The binder, a nanobody, covers a patch of strands and loops on a cupin domain-containing protein from Flavobacteriales. Much of this surface is the target's C-terminal stretch, where lysines alternate with hydrophobic side chains.

Target sequence: MKVKKNPKTQLLSEGKVFKNLKMMAEANTIGPKHLSVEESVLVILKGKAVLKINDKEYALEVGETKIIPGGIEHYLEIIEDTEAIHIMPVDNKIKILIE

Starting nanobody: QVQLQESGGGLVAAGGSLRLSCAASGNIRSFNAMGWYRQAPGKERELVASIFYDGSTNYADSVKGRFTISRDNAKNTVYLAMASLKPEDTAVYYCAAAEYLPPYYYDDFERDIDYWGQGTQVTVSS

Backbone model:
């Protein structure tokens, strides 16, 4: 049974166009359903996760990248302790869906 | 169009209590942050209290232990319970809300505010 838990997020660097965030999440957790204003890029550094979006699942493993479209609800299921870089426009924001 | 409307302000004696309410109208929306700011004459506007989608809260040091923020997500309403009021709490109090937030929290979310209320006067007499 998977526990709902927000990933930890840390700002690593910020330029004029992009900002780069570190994401860290524990194995056997499910992140919150959310959406962002702008599209973003997720790069897996360590671990294994599954992206759930549009009733589809995408396995995410070390070295893989994924474009996450803006405006589309999604969430992550964390299989192994995962670290990722999340690249997005500097003005990007997210909305967590409250149930 | 979303509008925020404060109520509950007024004149109260020092040591007294007030409860402010702020309700959103128009397109009913969920907000990832809501909060209260205040501005006294001749001073900069400052954060008083904030509450986030996960229920976490933040308070200015000057009000900790005396003020309590809460929200009703179903009604998109935020409240500020103010107790042990002091003359220094005299200010216009503004409701504020953000629909979206950066991927990490700031204690003060002012730069992310999408909507401001018009303000309600709180006056604490000696």
């Amino acid at each position: 049974m998977k526990v709902k838990k927000n990933p930890k997020t840390q700002l690593l660097s910020e330029g004029k166009v992009f900002k780069n965030l570190k994401m860290m999440a524990e194995a056997n957790t499910i992140g919150p359903k959310h959406l962002s204003v702008e599209e973003s890029v997720l790069v897996i550094l360590k671990g294994k996760a599954v992206l759930k979006i549009n009733d589809k699942e995408y396995a995410l493993e070390v070295g893989e990248t994924k474009i996450i479209p803006g405006g589309i609800e999604h969430y992550l299921e964390i299989i192994e302790d995962t670290e990722a870089i999340h690249i997005m426009p500097v003005d990007n924001k997210i909305k967590i869906l409250i149930e | 169009q979303v509008q925020l409307q404060e109520s509950g302000g007024g004149l109260v004696a020092a040591g007294g209590s007030l409860r402010l309410s702020c309700a959103a109208s128009g397109n009913i929306r969920s907000f990832n942050a809501m909060g209260w700011y205040r501005q006294a004459p001749g001073k900069e506007r400052e954060l008083v209290a904030s509450i986030f989608y996960d229920g976490s809260t933040n308070y200015a040091d000057s009000v900790k232990g005396r003020f309590t923020i809460s929200r009703d997500n179903a009604k998109n309403t935020v409240y500020l319970a103010m107790a042990s009021l002091k003359p220094e709490d005299t200010a216009v109090y503004y409701c504020a809300a953000a629909e979206y937030l950066p991927p990490y929290y700031y204690d003060d979310f002012e730069r992310d505010i999408d909507y401001w209320g018009q303000g309600t006067q709180v006056t604490v007499s000696s």

Numbering runs sequentially along each chain, not by an antibody scheme. The binder's CDR1 and CDR2 meet the target between Lys95 and Ile98, while CDR3 lies along Lys93 to Lys95 and reaches a neighbouring surface around Leu21 and Met88. Nothing here is measured in a lab: every structure and outcome is a computed prediction. Each trial alters the baseline, the best design so far, and its swaps are dropped unless they improve on it.

## Trial 1: Phe31 and Tyr100

True or false: swapping Phe31 to Trp and Tyr100 to Asp changes binding very little.

Prediction: False; binding deteriorates sharply.

In the baseline, CDR1's Phe31 only grazes the target's Ile98, while CDR3's Tyr100 rests against Leu35, Val37 and Lys93 to Lys95. The variant has no reliable placement. Putting a small, charged group on that largely nonpolar surface is the likelier cause, though neither swap is tested alone.

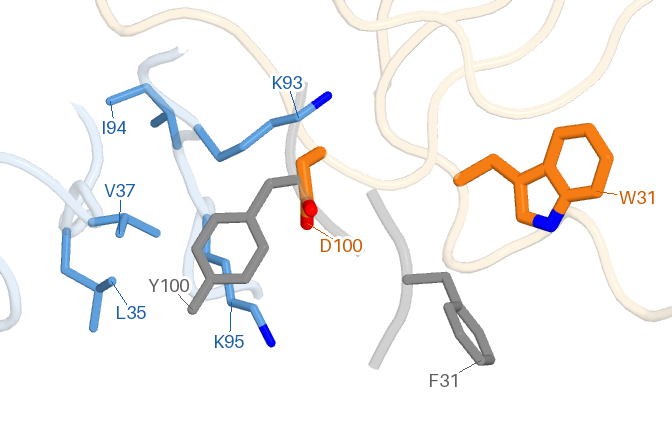
Phe31 to Trp and Tyr100 to Asp by the target's Leu35, Val37 and Lys93 to Lys95, with old side chains gray, new ones orange and target residues blue. These views use one predicted model apiece and draw its polar contacts as dashes; only those that persist from model to model count as bonds in the text.

## Trial 2: Ser30

Suppose we can only afford variants that improve binding. Does Ser30 to Asp qualify?

Prediction: It qualifies; binding goes up greatly.

Serine in this CDR1 position hardly reaches the target's Lys95. Aspartate packs against Lys95 and Leu97 and hydrogen-bonds to the Ile98 backbone, plausibly fastening the end of the target chain. Asp30 joins the baseline.

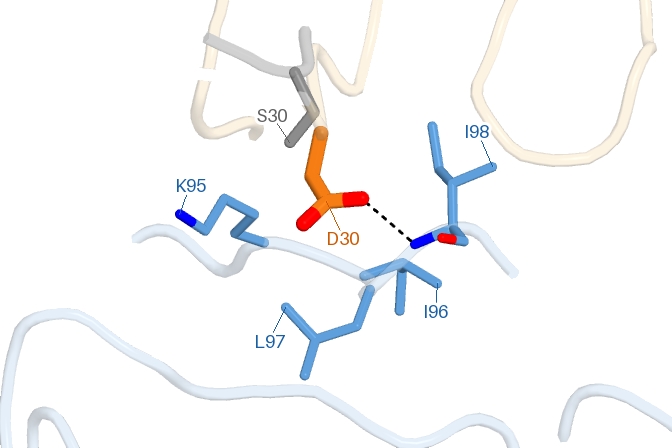
Ser30 to Asp beside the target's Lys95 to Ile98.

## Trial 3: Tyr53 and Tyr105

Is complex formation favoured or disfavoured by Tyr53 to Leu with Tyr105 to Phe?

Prediction: Strongly disfavoured.

Leucine keeps Tyr53's contacts from CDR2 to the target's Ile96 and Ile98, and neither residue at 105 touches the target steadily. However, the binder's Asp30 loses its packing and hydrogen bond, suggesting an indirect cost.

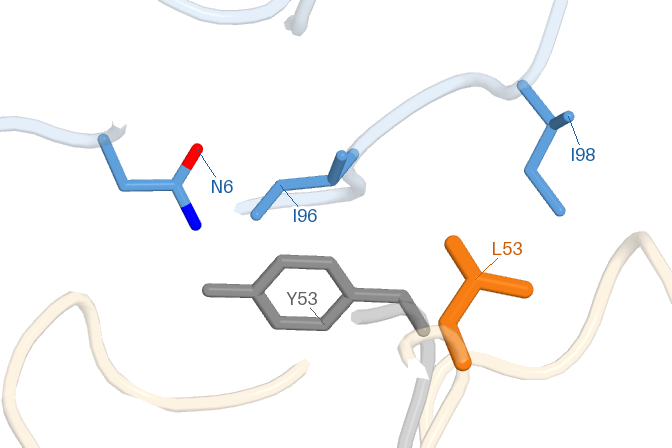
Tyr53 to Leu near the target's Ile96 and Ile98.

## Trial 4: Pro103

True or false: Pro103 to Leu costs the binder some of its binding.

Prediction: True; binding is lost.

From CDR3, proline touches the target's Lys19, Leu21, Met88 and Ile94. Leucine keeps Leu21 and Ile94 but trades the others for Thr9. Apparently shape matters here as well as hydrophobicity.

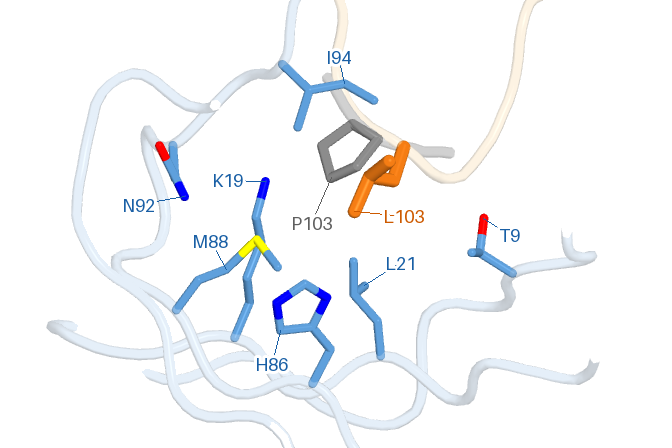
Pro103 to Leu among the target's Thr9, Lys19, Leu21, Met88 and Ile94.

## Trial 5: Pro103 and Tyr104

Following Pro103 to Ile and Tyr104 to Pro, how does the binder compare with the baseline?

Prediction: It binds better.

Isoleucine retains the target's Leu21, Met88 and Ile94, and its backbone hydrogen-bonds to Lys19. Pro104 gives up tyrosine's contact with Leu21. Shifting the proline along may reshape CDR3 helpfully, but the credit belongs to the pair, and both enter the baseline.

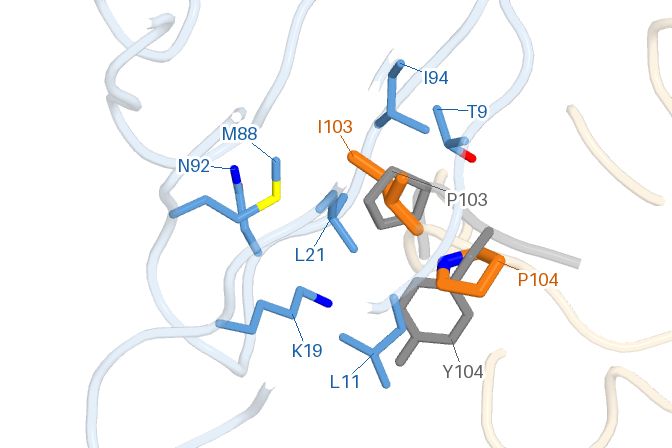
Pro103 to Ile and Tyr104 to Pro near the target's Lys19, Leu21, Met88 and Ile94.

## Trial 6: Asp30 and Tyr53

Would we regret ordering Asp30 to Trp with Tyr53 to Trp?

Prediction: Probably; binding gets worse.

Trp30 touches the target's Ile98 and hydrogen-bonds to the Ile96 backbone, abandoning aspartate's Ile98 bond and its packing on Lys95 and Leu97. Trp53 keeps both isoleucines and adds Asn6. The extra bulk seems not to repay what aspartate provided.

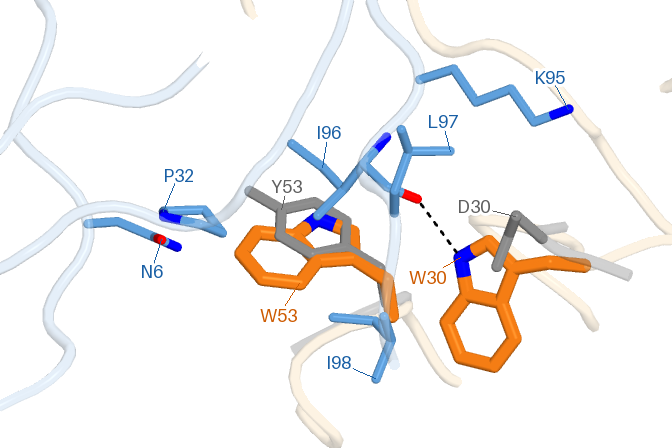
Asp30 to Trp and Tyr53 to Trp by the target's Asn6 and Lys95 to Ile98.

## Trial 7: Leu101

True or false: Leu101 to Phe makes little difference to binding.

Prediction: False; binding falls steeply.

Leu101, in CDR3, pairs backbone to backbone with the target's Ile94. With phenylalanine, no convincing complex emerges. Phenylalanine has the same backbone groups, so its ring may be disturbing the surrounding loops.

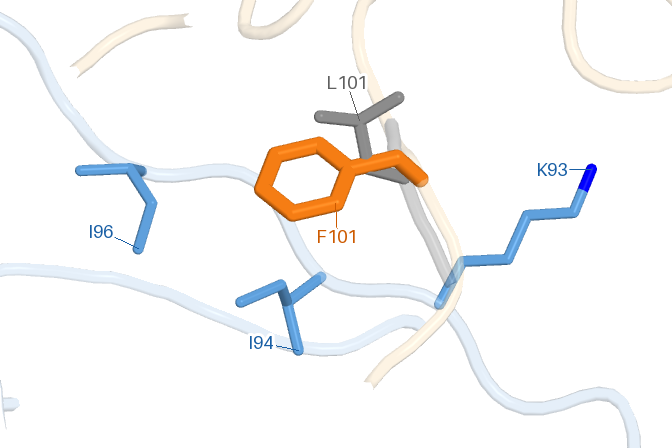
Leu101 to Phe near the target's Lys93, Ile94 and Ile96.

## Trial 8: Tyr53

If only improved binding earns a place in our budget, does Tyr53 to Leu alone qualify?

Prediction: It doesn't; binding goes down.

Leucine holds the target's Ile98 but loses Ile96, and the binder's Asp30 again lets go. A flat ring at 53 may help hold this end of the target in position.

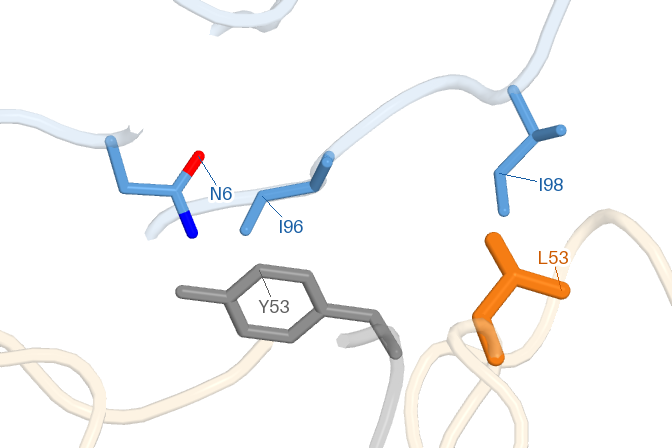
Tyr53 to Leu beside the target's Asn6, Ile96 and Ile98.

## Trial 9: Tyr53 and Asp112

Do Tyr53 to His and Asp112 to Ser favour or disfavour the complex?

Prediction: They favour it.

Histidine, a smaller ring, keeps the target's Ile96 and Ile98. Serine gives up CDR3's salt bridge from Asp112 to Lys93, which thus appears dispensable. Meanwhile the binder's Ile103 gains Asn92 and Lys93, and Pro104 gains Leu21. Both swaps enter the baseline, their separate effects unknown.

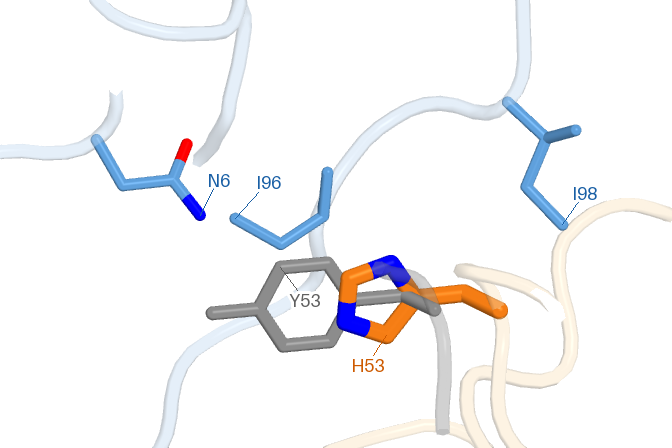
Tyr53 to His beside the target's Ile96 and Ile98.

## Trial 10: Asn32 and His53

True or false: Asn32 to Ser with His53 to Arg sacrifices binding.

Prediction: True; a great deal is lost.

CDR1's Asn32 packs on the target's Lys95 and Ile96 and hydrogen-bonds to the Ile96 backbone; the shorter serine merely brushes Ile94 and Lys95. Arg53 keeps Ile98 and trades packing on Ile96 for a backbone bond, while the binder's Asp30 loses its grip. Either swap could be responsible.

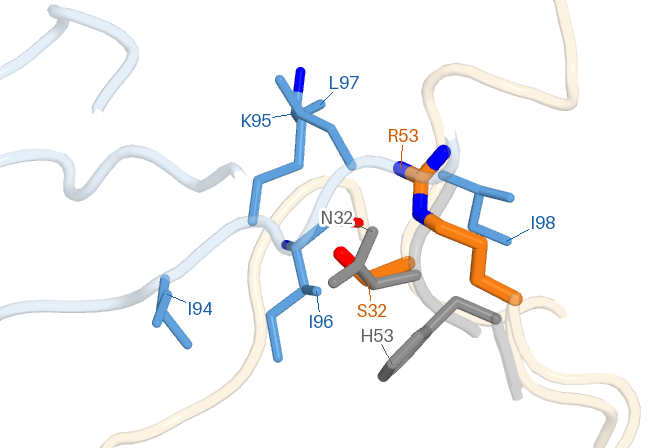
Asn32 to Ser and His53 to Arg along the target's Ile94 to Ile98.

## Trial 11: Leu101

How does Leu101 to Phe fare against the present baseline?

Prediction: It binds far worse.

This time the complex is resolved well enough to show the backbone bond to the target's Ile94 surviving. New hydrogen bonds form elsewhere, but the binder's Asp30 releases Leu97 and Ile98, again consistent with the ring unsettling nearby loops.

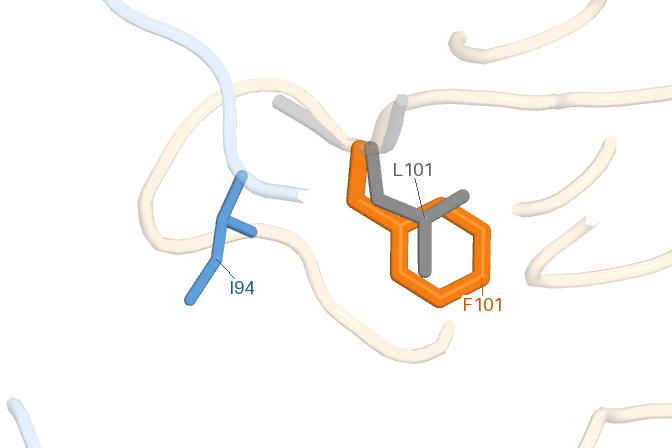
Leu101 to Phe beside the target's Ile94.

## Trial 12: Ile103

Is Ile103 to Val an order we would regret?

Prediction: Probably; binding weakens.

Valine, one carbon smaller, keeps the bond to the target's Lys19 and most of the packing but misses Asn92. The binder's Asp30 also loses Leu97 and its Ile98 hydrogen bond. Isoleucine seems to fill this site better.

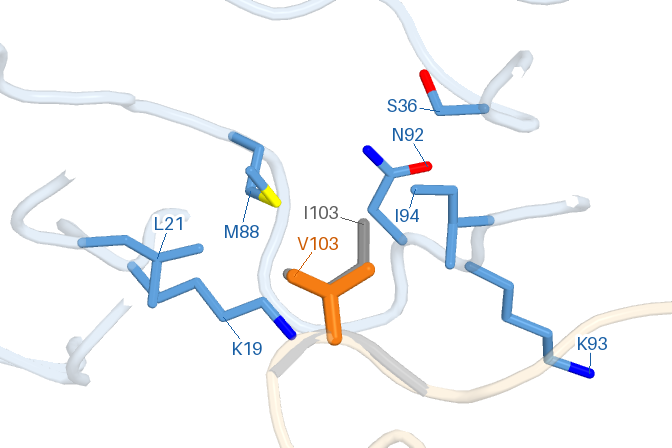
Ile103 to Val among the target's Lys19, Leu21, Met88 and Asn92 to Ile94.

## Trial 13: Asn32

True or false: Asn32 to Val leaves binding about the same.

Prediction: False; binding deteriorates greatly.

Valine still packs on the target's Lys95 and Ile96, but its side chain cannot hydrogen-bond to the Ile96 backbone. The binder's Asp30 loses its hold too. Asparagine's amide probably anchors this part of CDR1.

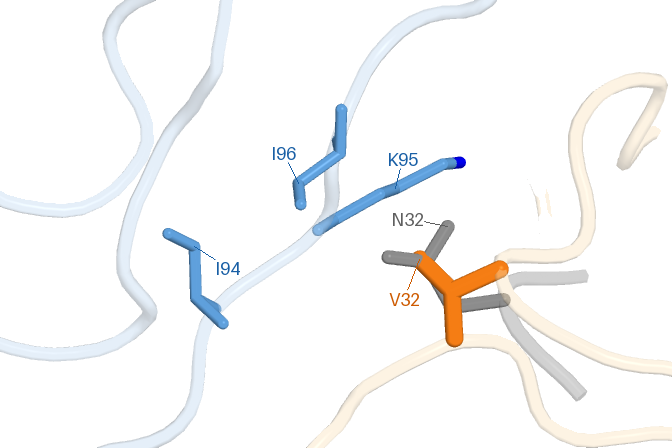
Asn32 to Val against the target's Ile94 to Ile96.

## Trial 14: Ile103 and Asp114

Does Ile103 to Lys with Asp114 to Tyr qualify for a budget reserved for better binders?

Prediction: It doesn't; binding drops sharply.

The variant cannot be placed with confidence. Asp114, in CDR3, has no steady contact to lose, whereas Ile103 sits against the target's Leu21, Met88 and Ile94. A positive charge there, near Lys19 and Lys93, is the more obvious suspect, though unproven.

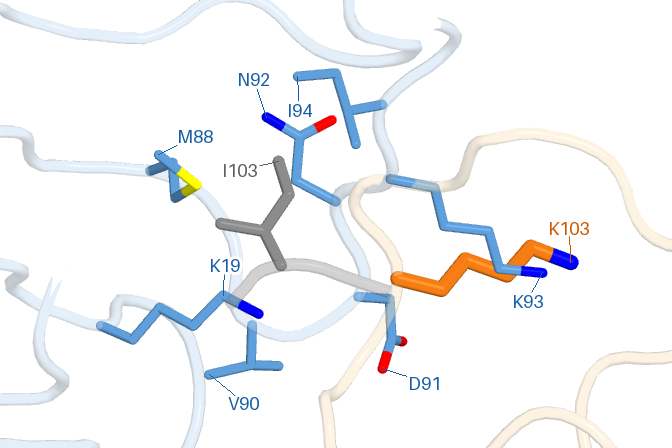
Ile103 to Lys, laid onto the baseline's pose, near the target's Lys19, Met88, Lys93 and Ile94.

## Trial 15: His53 and Tyr106

Is the complex favoured or disfavoured by His53 to Lys with Tyr106 to Ser?

Prediction: Heavily disfavoured.

Again no dependable arrangement emerges. The swaps remove rings that lie on the target's isoleucines, His53 on Ile96 and Ile98 and CDR3's Tyr106 on Ile94. Either loss of nonpolar contact might explain it.

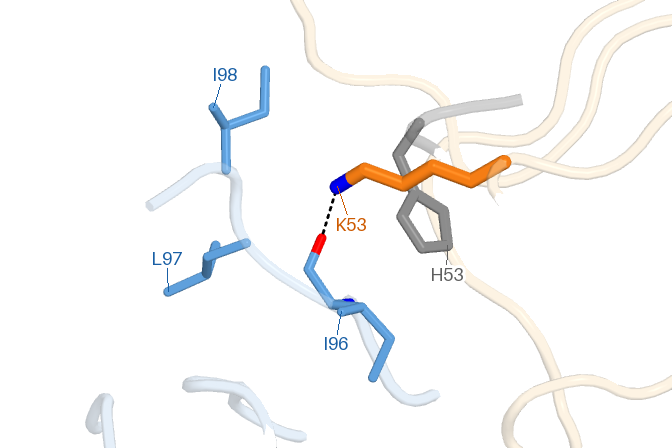
His53 to Lys near the target's Ile96 to Ile98.

## Trial 16: Asp30 and Ile103

True or false: returning Asp30 to Ser and Ile103 to Pro costs binding.

Prediction: True; binding declines.

Serine only skims the target's Lys95 and Ile98, without aspartate's hydrogen bond. Proline keeps the Lys19 bond but loses Leu21 and Asn92, while the binder's Pro104 gains Thr9 and Leu11. Trial 2 suggests that losing aspartate explains at least part of the decline.

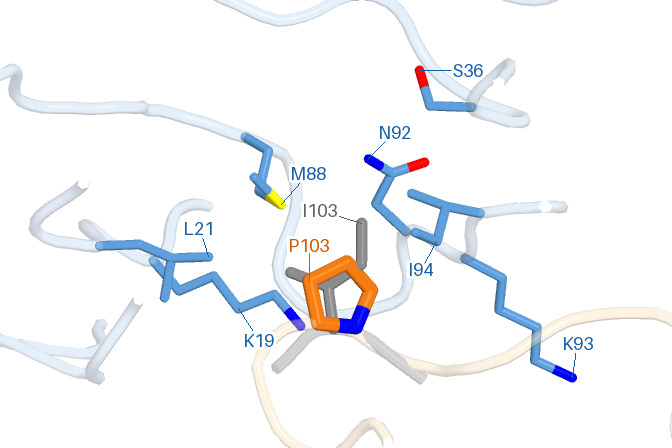
Ile103 to Pro among the target's Lys19, Leu21, Met88 and Ile94.

## Trial 17: Asn32

After Asn32 to Glu, how does the binder compare with the baseline?

Prediction: It binds much worse.

Glutamate touches the target's Lys95 but loses both packing and hydrogen bonding to Ile96. The binder's Asp30 loses its usual contacts, and its new backbone bond to Lys95 does not compensate, nor does a salt bridge from Asp114 to Lys93. Like serine and valine, glutamate apparently cannot replace the amide.

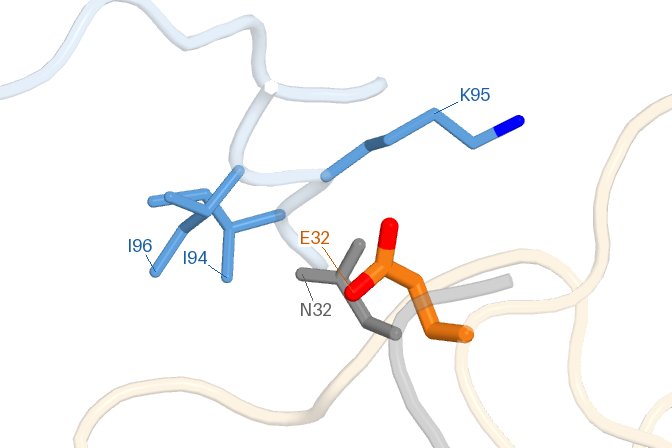
Asn32 to Glu by the target's Ile94 to Ile96.

## What the target wants

The best design comes from trial 9 and is predicted to bind far better than the start, with a confidently modelled interface. It carries Ser30 to Asp, Tyr53 to His, Pro103 to Ile, Tyr104 to Pro and Asp112 to Ser.

Final nanobody: QVQLQESGGGLVAAGGSLRLSCAASGNIRDFNAMGWYRQAPGKERELVASIFHDGSTNYADSVKGRFTISRDNAKNTVYLAMASLKPEDTAVYYCAAAEYLPIPYYDDFERSIDYWGQGTQVTVSS

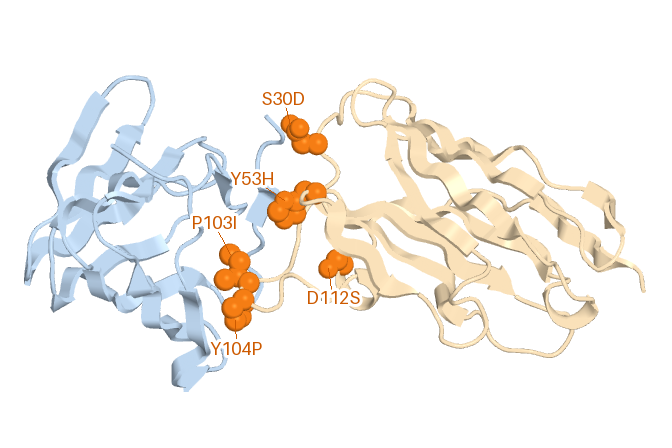
The final complex, with the target pale blue, the binder pale orange and side chains that differ from the start as orange spheres.

The predictions favour a binder that grips the backbone of the target's C-terminal stretch: Asp30 bonding to Ile98, Asn32 to Ile96, and Leu101 to Ile94. Asp30's hold often slips in poorer variants, even when the swap lies elsewhere.

Around these bonds, they favour a modest ring at 53 over the target's Ile96 and Ile98, and isoleucine at 103, paired with Pro104, against Leu21, Met88 and Ile94. Tyr100 and Tyr106 look worth keeping, although each is changed only alongside another swap. Glu99's salt bridge to Lys95 persists but is untested.

The predictions argue against serine, valine or glutamate at 32, phenylalanine at 101, leucine at 53, and leucine or valine at 103. With less certainty, they also discourage charged side chains at 53, 100 and 103, where the target offers mostly nonpolar surface.